Substitutions in a minibinder against a Limisphaerales YbjN domain-containing protein

Target sequence: MLIGAKTGDPRVAKLLDNLGLKYHVDAQGDFQVSFRLENDRHQTVFIRSETSHLGPLEIREIFSVGYECEGPLPLNVANALLIHNAHVKLGAWSVLRSTSTNHCYAAFTAQIAADTDPASLQTTIQAVVETADRAESLLSDGADKF

Starting binder sequence: QLSIADLLKQLAKYKPGMSERVFKVIKAKIEGKEGEEDDEDTNFEGLDYIDRKIVSMLLMKIIRDVKEQKEALRNQ

Predicted complex (target, then binder):
Amino acid sequence: MLIGAKTGDPRVAKLLDNLGLKYHVDAQGDFQVSFRLENDRHQTVFIRSETSHLGPLEIREIFSVGYECEGPLPLNVANALLIHNAHVKLGAWSVLRSTSTNHCYAAFTAQIAADTDPASLQTTIQAVVETADRAESLLSDGADKF
Amino acid sequence: QLSIADLLKQLAKYKPGMSERVFKVIKAKIEGKEGEEDDEDTNFEGLDYIDRKIVSMLLMKIIRDVKEQKEALRNQ
């Protein structure tokens, strides 16, 4: 039931089904949910099946990509994202570097209890999607890649 | 929103032949032959975590767009 399987963590599937959200499970078992937003913009969120542990806390990661560039992140973009981190209620921007390409991706990631409820998951997804879409619009001249 | 051609162009930058592999996956999904020679793990061999997420997202956008175009033609 591993690589190539279309099943993910059933706890996530149950929550998404409860919320009426359609999803795709990728080869790594992660959930991909795509949203149509205002002005025909789209944004994709990922929910990781693998959780992490900090002592007794089991943590689920939910993220969406909001910026991409070739080479290192421009300084003005990096500063803007760090300034925004100081004001968010949930989540943070971080940079993911591709080893396969010469690209960096800025992703907004929220970390919540793996045993969350549907309403909390929905609120988290909405925050992550809106934050990532807003950043893409502002930092990439209205681009809608992710 | 990017066109299917633009999406395929973006996919090609991840490794040679990616566009052909994507066409094969799309054809299988449209024709109901999924699960055979379209193993996502095999198609994305050598890609790190973030690249796999981006490529998977691009693939799903293309599949959605193709299905919507087919539905539009069927309703003419």

The site comprised a face of the target's β-strands and the adjoining loops. It included a hydrophobic patch (Phe46, Phe63, Leu96, Tyr105), an acidic pair (Asp26, Asp30), a hydroxyl-rich loop (Ser98 to Thr101) and the C-terminal tail (Asp144 to Phe146). The 76-residue binder approached it mainly through helix 3 and the preceding loop. All structures and effects on binding were computed, not measured. Each step altered the running best, initially the starting binder, and was compared with it.

Step 1. Following Glu40Asp/Lys53Arg, the binder was predicted to bind the target less tightly. Loop residue Glu40 had hydrogen-bonded to the backbone of target Ala27, while Lys53, in helix 3, had formed salt bridges with target Asp26 and Asp30 and lain against target Phe46. Both substitutions preserved charge, so shorter reach at 40 or a bulkier tip at 53 may have mattered, but the variant could not be placed reliably. It was discarded.

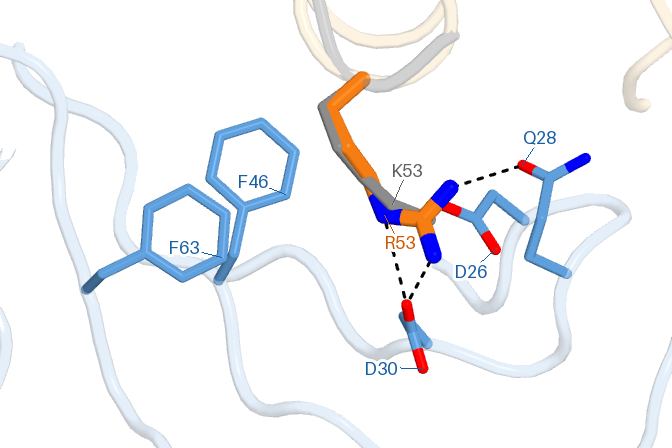
Lys53Arg with target Asp26, Asp30 and Phe46; close-ups show the old side chain in gray, the new in orange and target residues in blue. Only one of the repeated predictions is pictured each time, with dashes for its possible hydrogen bonds; the discussion ignores those that don't recur across predictions.

Step 2. With Asp51Lys/Lys53Val, the predicted hold on the target loosened greatly, and the pair was dropped. Asp51, in helix 3, had hydrogen-bonded to target Ser98 and Ser100. A lysine side chain cannot accept such bonds, and valine at 53 would lack the reach of the original residue. Either could have contributed, although no dependable bound structure emerged.

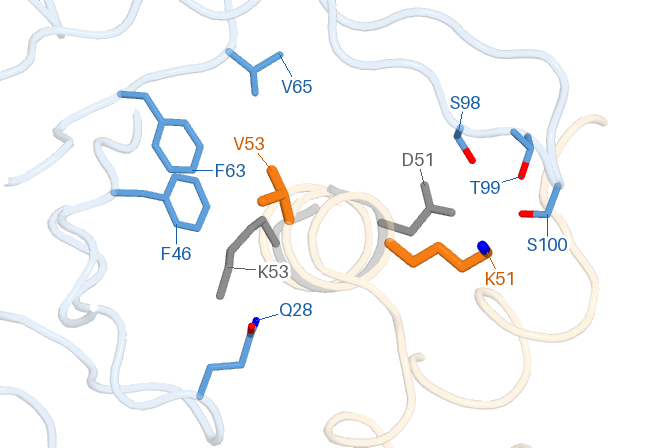
Asp51Lys/Lys53Val with target Phe46, Phe63, Ser98 and Ser100.

Step 3. In the Glu40Met/Lys53Glu variant, predicted recognition of the target was about equal to that of the running best, which was retained. Met40 made no lasting contact. Glu53 brought a negative charge near target Asp26 and Asp30, yet still hydrogen-bonded to target Gln28 and rested on target Phe46. The salt bridges thus appeared dispensable here, perhaps offset by small gains elsewhere, and a long, unbranched side chain may have mattered more than charge.

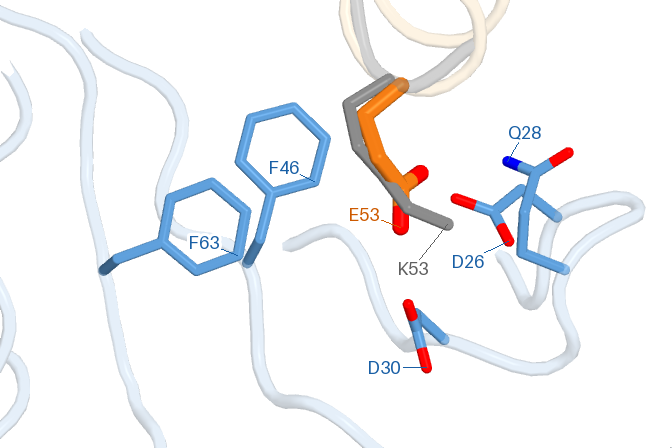
Lys53Glu with target Asp26, Gln28, Asp30 and Phe46.

Step 4. Following Lys29Glu/Asp41Asn, the binder was expected to bind about as tightly as the running best. Position 29, in helix 2, stayed clear of the target with either charge, and loop position 41 lost only a glancing contact with target Ala27. Binder Glu68 gained a salt bridge to target Arg36 without evident benefit. Neither substitution was kept.

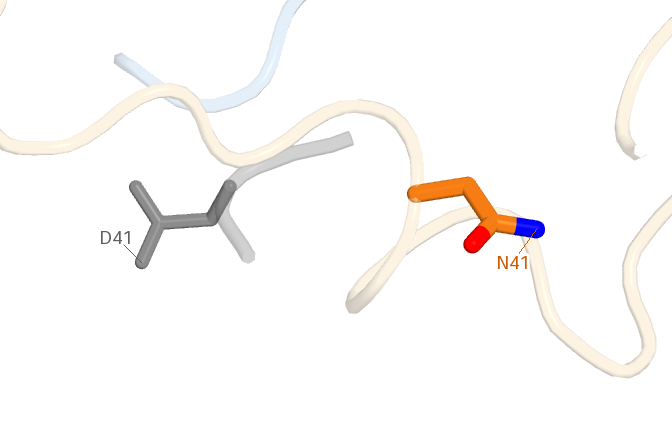
Asp41Asn, with the old binder overlaid on the new pose and no target residue near enough to draw.

Step 5. With Asp51Ser/Lys61Arg, the modelled hold was essentially unchanged. Ser51 kept the hydrogen bond to target Ser98 but not that to Ser100. Further along helix 3, Arg61 turned a marginal contact into a salt bridge and hydrogen bond with target Asp144, and binder Asp48 engaged the hydroxyl-rich loop more closely. Gains and losses may have cancelled, and the running best stood.

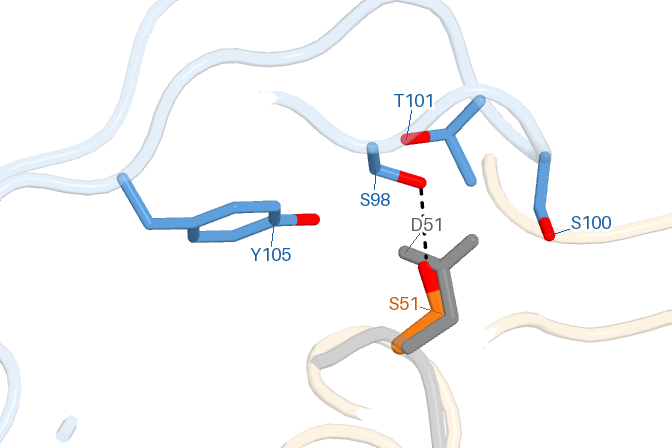
Asp51Ser with target Ser98, Ser100, Thr101 and Tyr105.

Step 6. In the Ile54Tyr/Met57Val variant, predicted recognition was far poorer than in the running best. On helix 3, Ile54 had fitted against target Tyr105 and Phe146, and Met57 against target Thr44 and Phe146. Tyrosine may have crowded this surface, while short, β-branched valine could have left a gap and suits helices less well. The binding geometry was too uncertain to check either idea, and the pair was rejected.

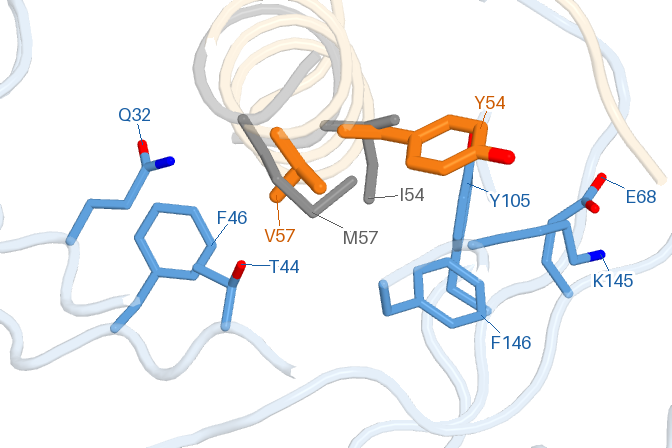
Ile54Tyr/Met57Val with target Thr44, Phe46, Tyr105 and Phe146.

Step 7. Following Lys29Leu/Gly46Lys, the binder was predicted to bind more tightly and became the running best. Leu29 made a hydrophobic contact with target Ile3, which lysine had not, whereas loop residue Lys46 only grazed target Ser100, as glycine had. The binder also shifted: its Phe44 met target Ile3 and its Ser19 met target Thr101 and His103, while its Tyr14 left target Thr101 and Tyr105. The gain could have reflected the new nonpolar contacts or the repositioning, and could not be assigned to one substitution.

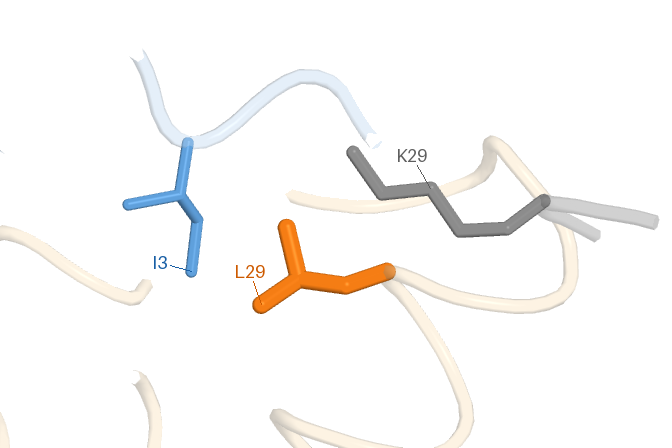
Lys29Leu with target Ile3, the old binder overlaid on the new pose.

Step 8. With Glu40Pro/Arg52Gln, the computed hold stayed about the same. Position 40 had already lost steady contact with the target, and proline made none. In helix 3, Gln52 lay against target Gln28 as arginine had and added a hydrogen bond, which seemingly offered little advantage. The pair was not carried forward.

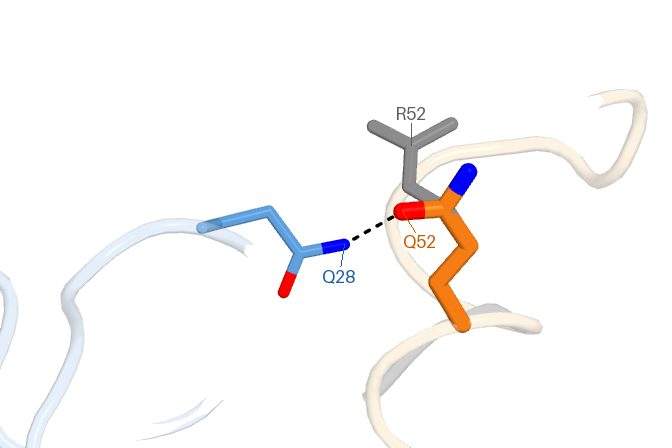
Arg52Gln with target Gln28.

Step 9. In the Leu47Trp/Asp48Ser variant, predicted recognition was much poorer, and the running best was kept. Asp48, just before helix 3, had hydrogen-bonded to the side chain and backbone of target Thr99 and, through its own backbone, to target Ser100. Ser48 merely touched Thr99. Trp47 leaned on target Ser100 more than leucine had, but binder Ser19 and Phe44 lost contacts gained in step 7. Loss of the carboxylate anchor, added bulk beside it, or both could explain the decline.

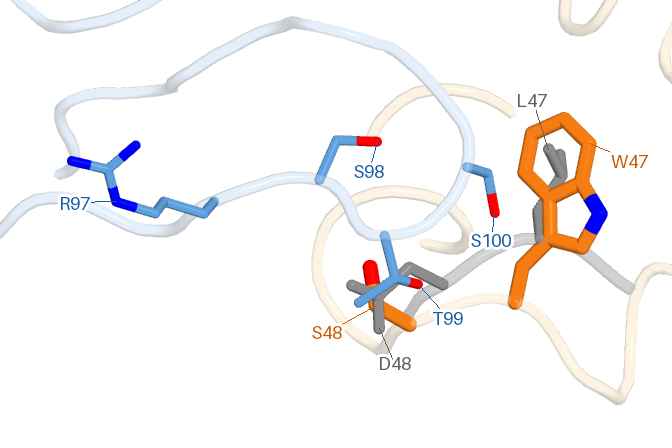
Leu47Trp/Asp48Ser with target Ser98, Thr99 and Ser100.

Step 10. Following Ile30Asp/Ile50Phe, the binder was expected to bind less tightly, and both were set aside. Ile50, in helix 3, had nestled against target Leu96, Ser98 and Tyr105. Phe50 left Ser98 and extended to target Phe63 and Ala107, but binder Met57 lost target Phe46 and binder Lys61 lost its bond to target Asp144. The ring may have displaced the helix. Alternatively, Asp30, replacing a residue that scarcely reached the target, may have destabilized helix 2.

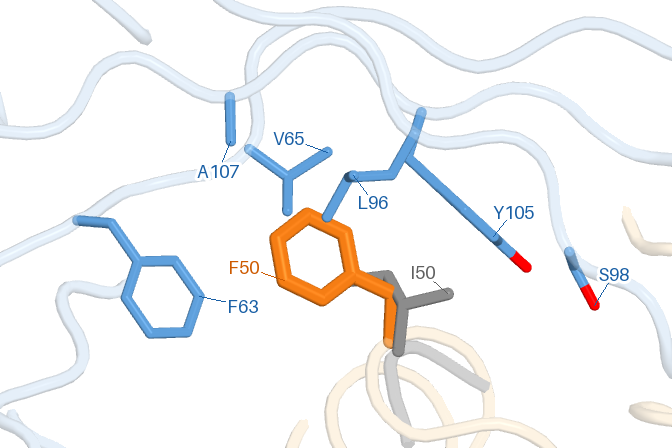
Ile50Phe with target Phe63, Leu96, Tyr105 and Ala107.

Step 11. With Met57Leu/Arg64Gln, the predicted hold was effectively unchanged. Leu57 covered target Thr44, Phe46 and Phe146 just as methionine had, suggesting that a similarly sized hydrophobic residue sufficed. Later in helix 3, Gln64 gave up arginine's contact with target His42, while binder Ile54 and Leu58 picked up target Val65 and Lys145, respectively. The running best remained in place.

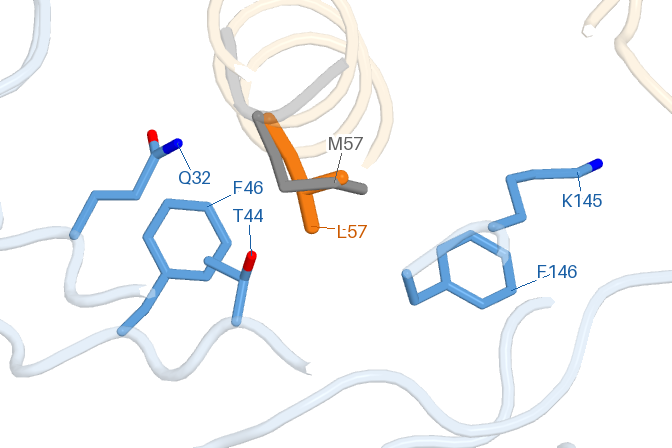
Met57Leu with target Thr44, Phe46 and Phe146.

Step 12. In the Phe44Gln/Asp48Val variant, modelled recognition was poorer than in the running best. Loop residue Phe44 had rested on target Ile3 and Ala27; glutamine held neither, and binder Leu29 also lost Ile3. Val48 kept the backbone bond to target Ser100 but lost the bonds to target Thr99. A nonpolar cluster and a polar anchor were disrupted together, so either might have been responsible. The pair was discarded.

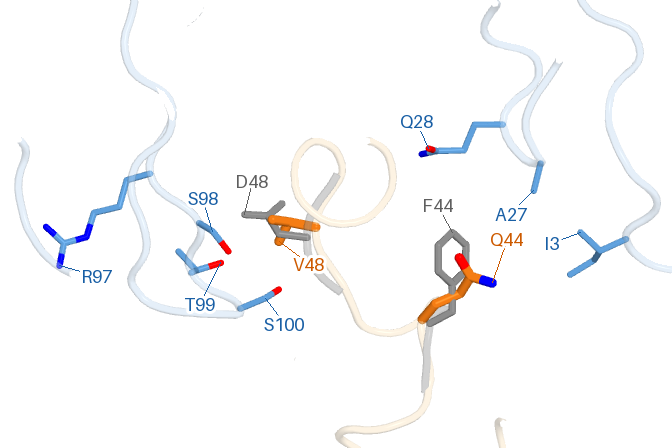
Phe44Gln/Asp48Val with target Ile3, Ala27, Thr99 and Ser100.

Step 13. Following Met57Asp/Leu59Tyr, the binder was predicted to bind far less tightly. Asp57 abandoned methionine's contacts with target Thr44, Phe46 and Phe146 and sat near the like charge of target Asp26. Tyr59, also in helix 3, met target Ile3 more fully than leucine had, and the binder moved on the site. Exchanging hydrophobic cover for repulsion was a plausible cause, though it was not tested alone. Neither substitution was retained.

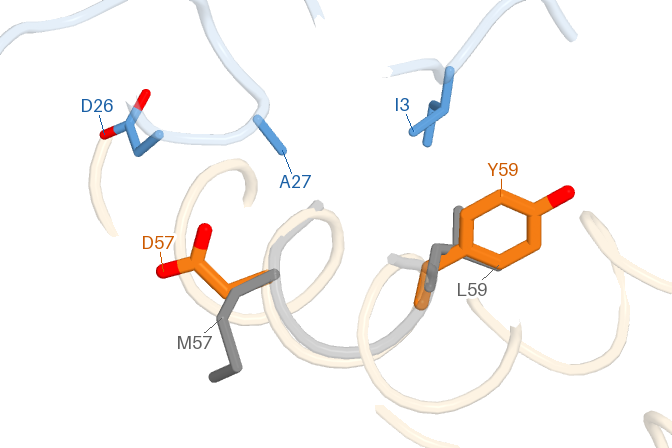
Met57Asp/Leu59Tyr with target Ile3, Asp26 and Ala27, the old binder overlaid on the new pose.

Step 14. With Tyr49Arg/Asp51Glu, the predicted hold tightened, and this variant became the running best. Early in helix 3, Tyr49 had hydrogen-bonded to target Asp30 and Arg48. Arg49 formed a salt bridge with Asp30 and lay along target Gln28, despite the nearby positive charge of Arg48. Asp51 had been bonding to target Ser98 and Tyr105; the longer Glu51 reached Ser100 and Thr101 as well. The backbone of binder Tyr14 and Pro16 also gained bonds to target Lys145, while Leu29 lost target Ile3. The richer polar network probably helped, but the two contributions were not separated.

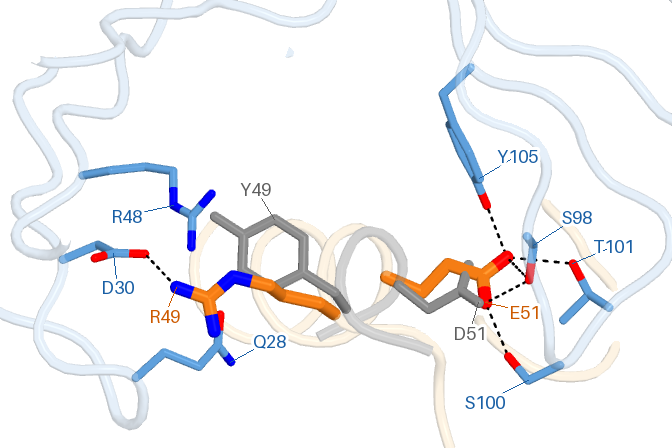
Tyr49Arg/Asp51Glu with target Asp30, Arg48, Ser98, Ser100, Thr101 and Tyr105.

Step 15. In the Asp48Leu/Arg49Trp variant, computed recognition was poorer, and the running best stood. Leu48 still touched target Ser98 but made none of aspartate's hydrogen bonds. Trp49 traded the salt bridge with target Asp30 for contact with target Phe63 and Leu96, and the bonds from binder Tyr14 and Pro16 to target Lys145 disappeared. The added hydrophobic surface apparently did not repay these polar losses.

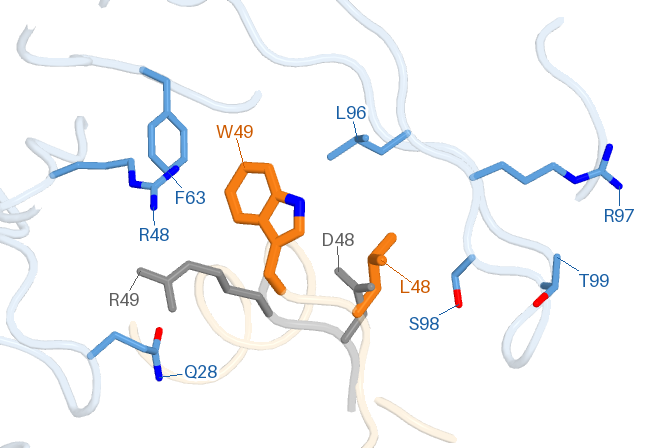
Asp48Leu/Arg49Trp with target Phe63, Leu96, Ser98 and Thr99.

Step 16. Following Gly17Ser/Leu47Thr, the binder was expected to bind much less tightly, and the pair was rejected. The backbone of loop residue Gly17 had hydrogen-bonded to target His103. Ser17 instead touched target Lys145, from which binder Tyr14 and Pro16 detached. Glycine may have allowed a turn that serine disfavored. Thr47 lost only a faint contact with target Ser100, but position 47 had also changed in step 9, so a structural role for leucine remained possible.

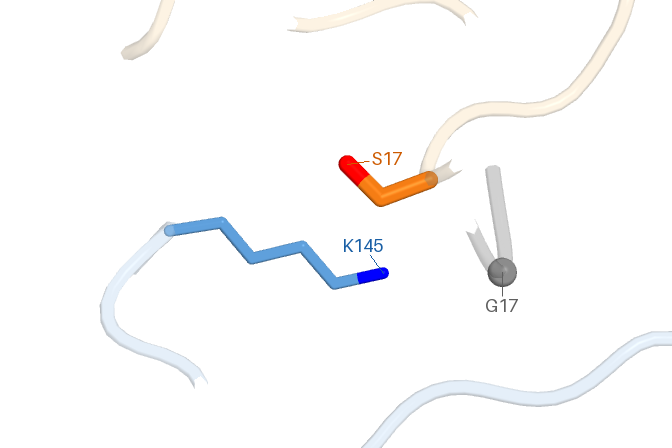
Gly17Ser with target Lys145.

The best design overall was that of step 14, carrying Lys29Leu/Gly46Lys/Tyr49Arg/Asp51Glu. It had a confidently modelled interface and was predicted to bind far better than the starting binder.

Final binder sequence: QLSIADLLKQLAKYKPGMSERVFKVIKALIEGKEGEEDDEDTNFEKLDRIERKIVSMLLMKIIRDVKEQKEALRNQ

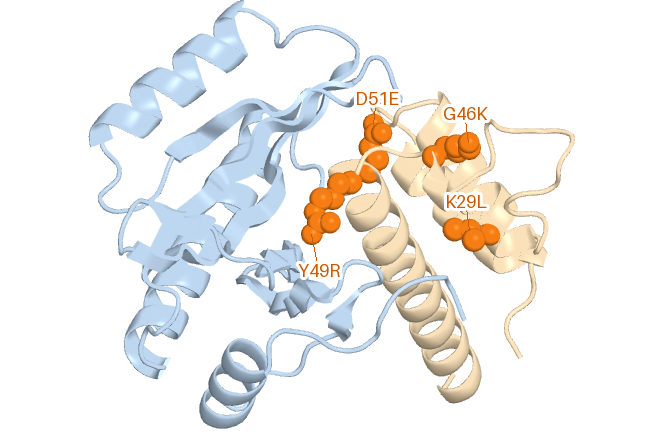
The whole final complex, with the target in pale blue, the binder in pale orange and side chains differing from the start as orange spheres.

Because substitutions came in pairs, preferences at single positions remained inferences. The predictions favored medium-sized aliphatic residues on helix 3, namely Ile50, Ile54 and Met57 or Leu57, covering target Phe46, Phe63, Leu96, Tyr105 and Phe146. Beside these, they favored Asp48 and Glu51 as hydrogen-bond acceptors for the target's Ser98 to Thr101 loop, and Arg49 facing target Asp30. Lys53 was retained, although glutamate was tolerated there. At the periphery, the favored binder had Leu29 and Lys46 and kept Phe44, Leu47 and Gly17, the last in a loop whose backbone bonded to target His103 and Lys145. The predictions argued against variants that replaced Asp48, put aromatic rings at 50 or 54, introduced lysine at 51, or placed arginine or valine at 53 or valine or aspartate at 57.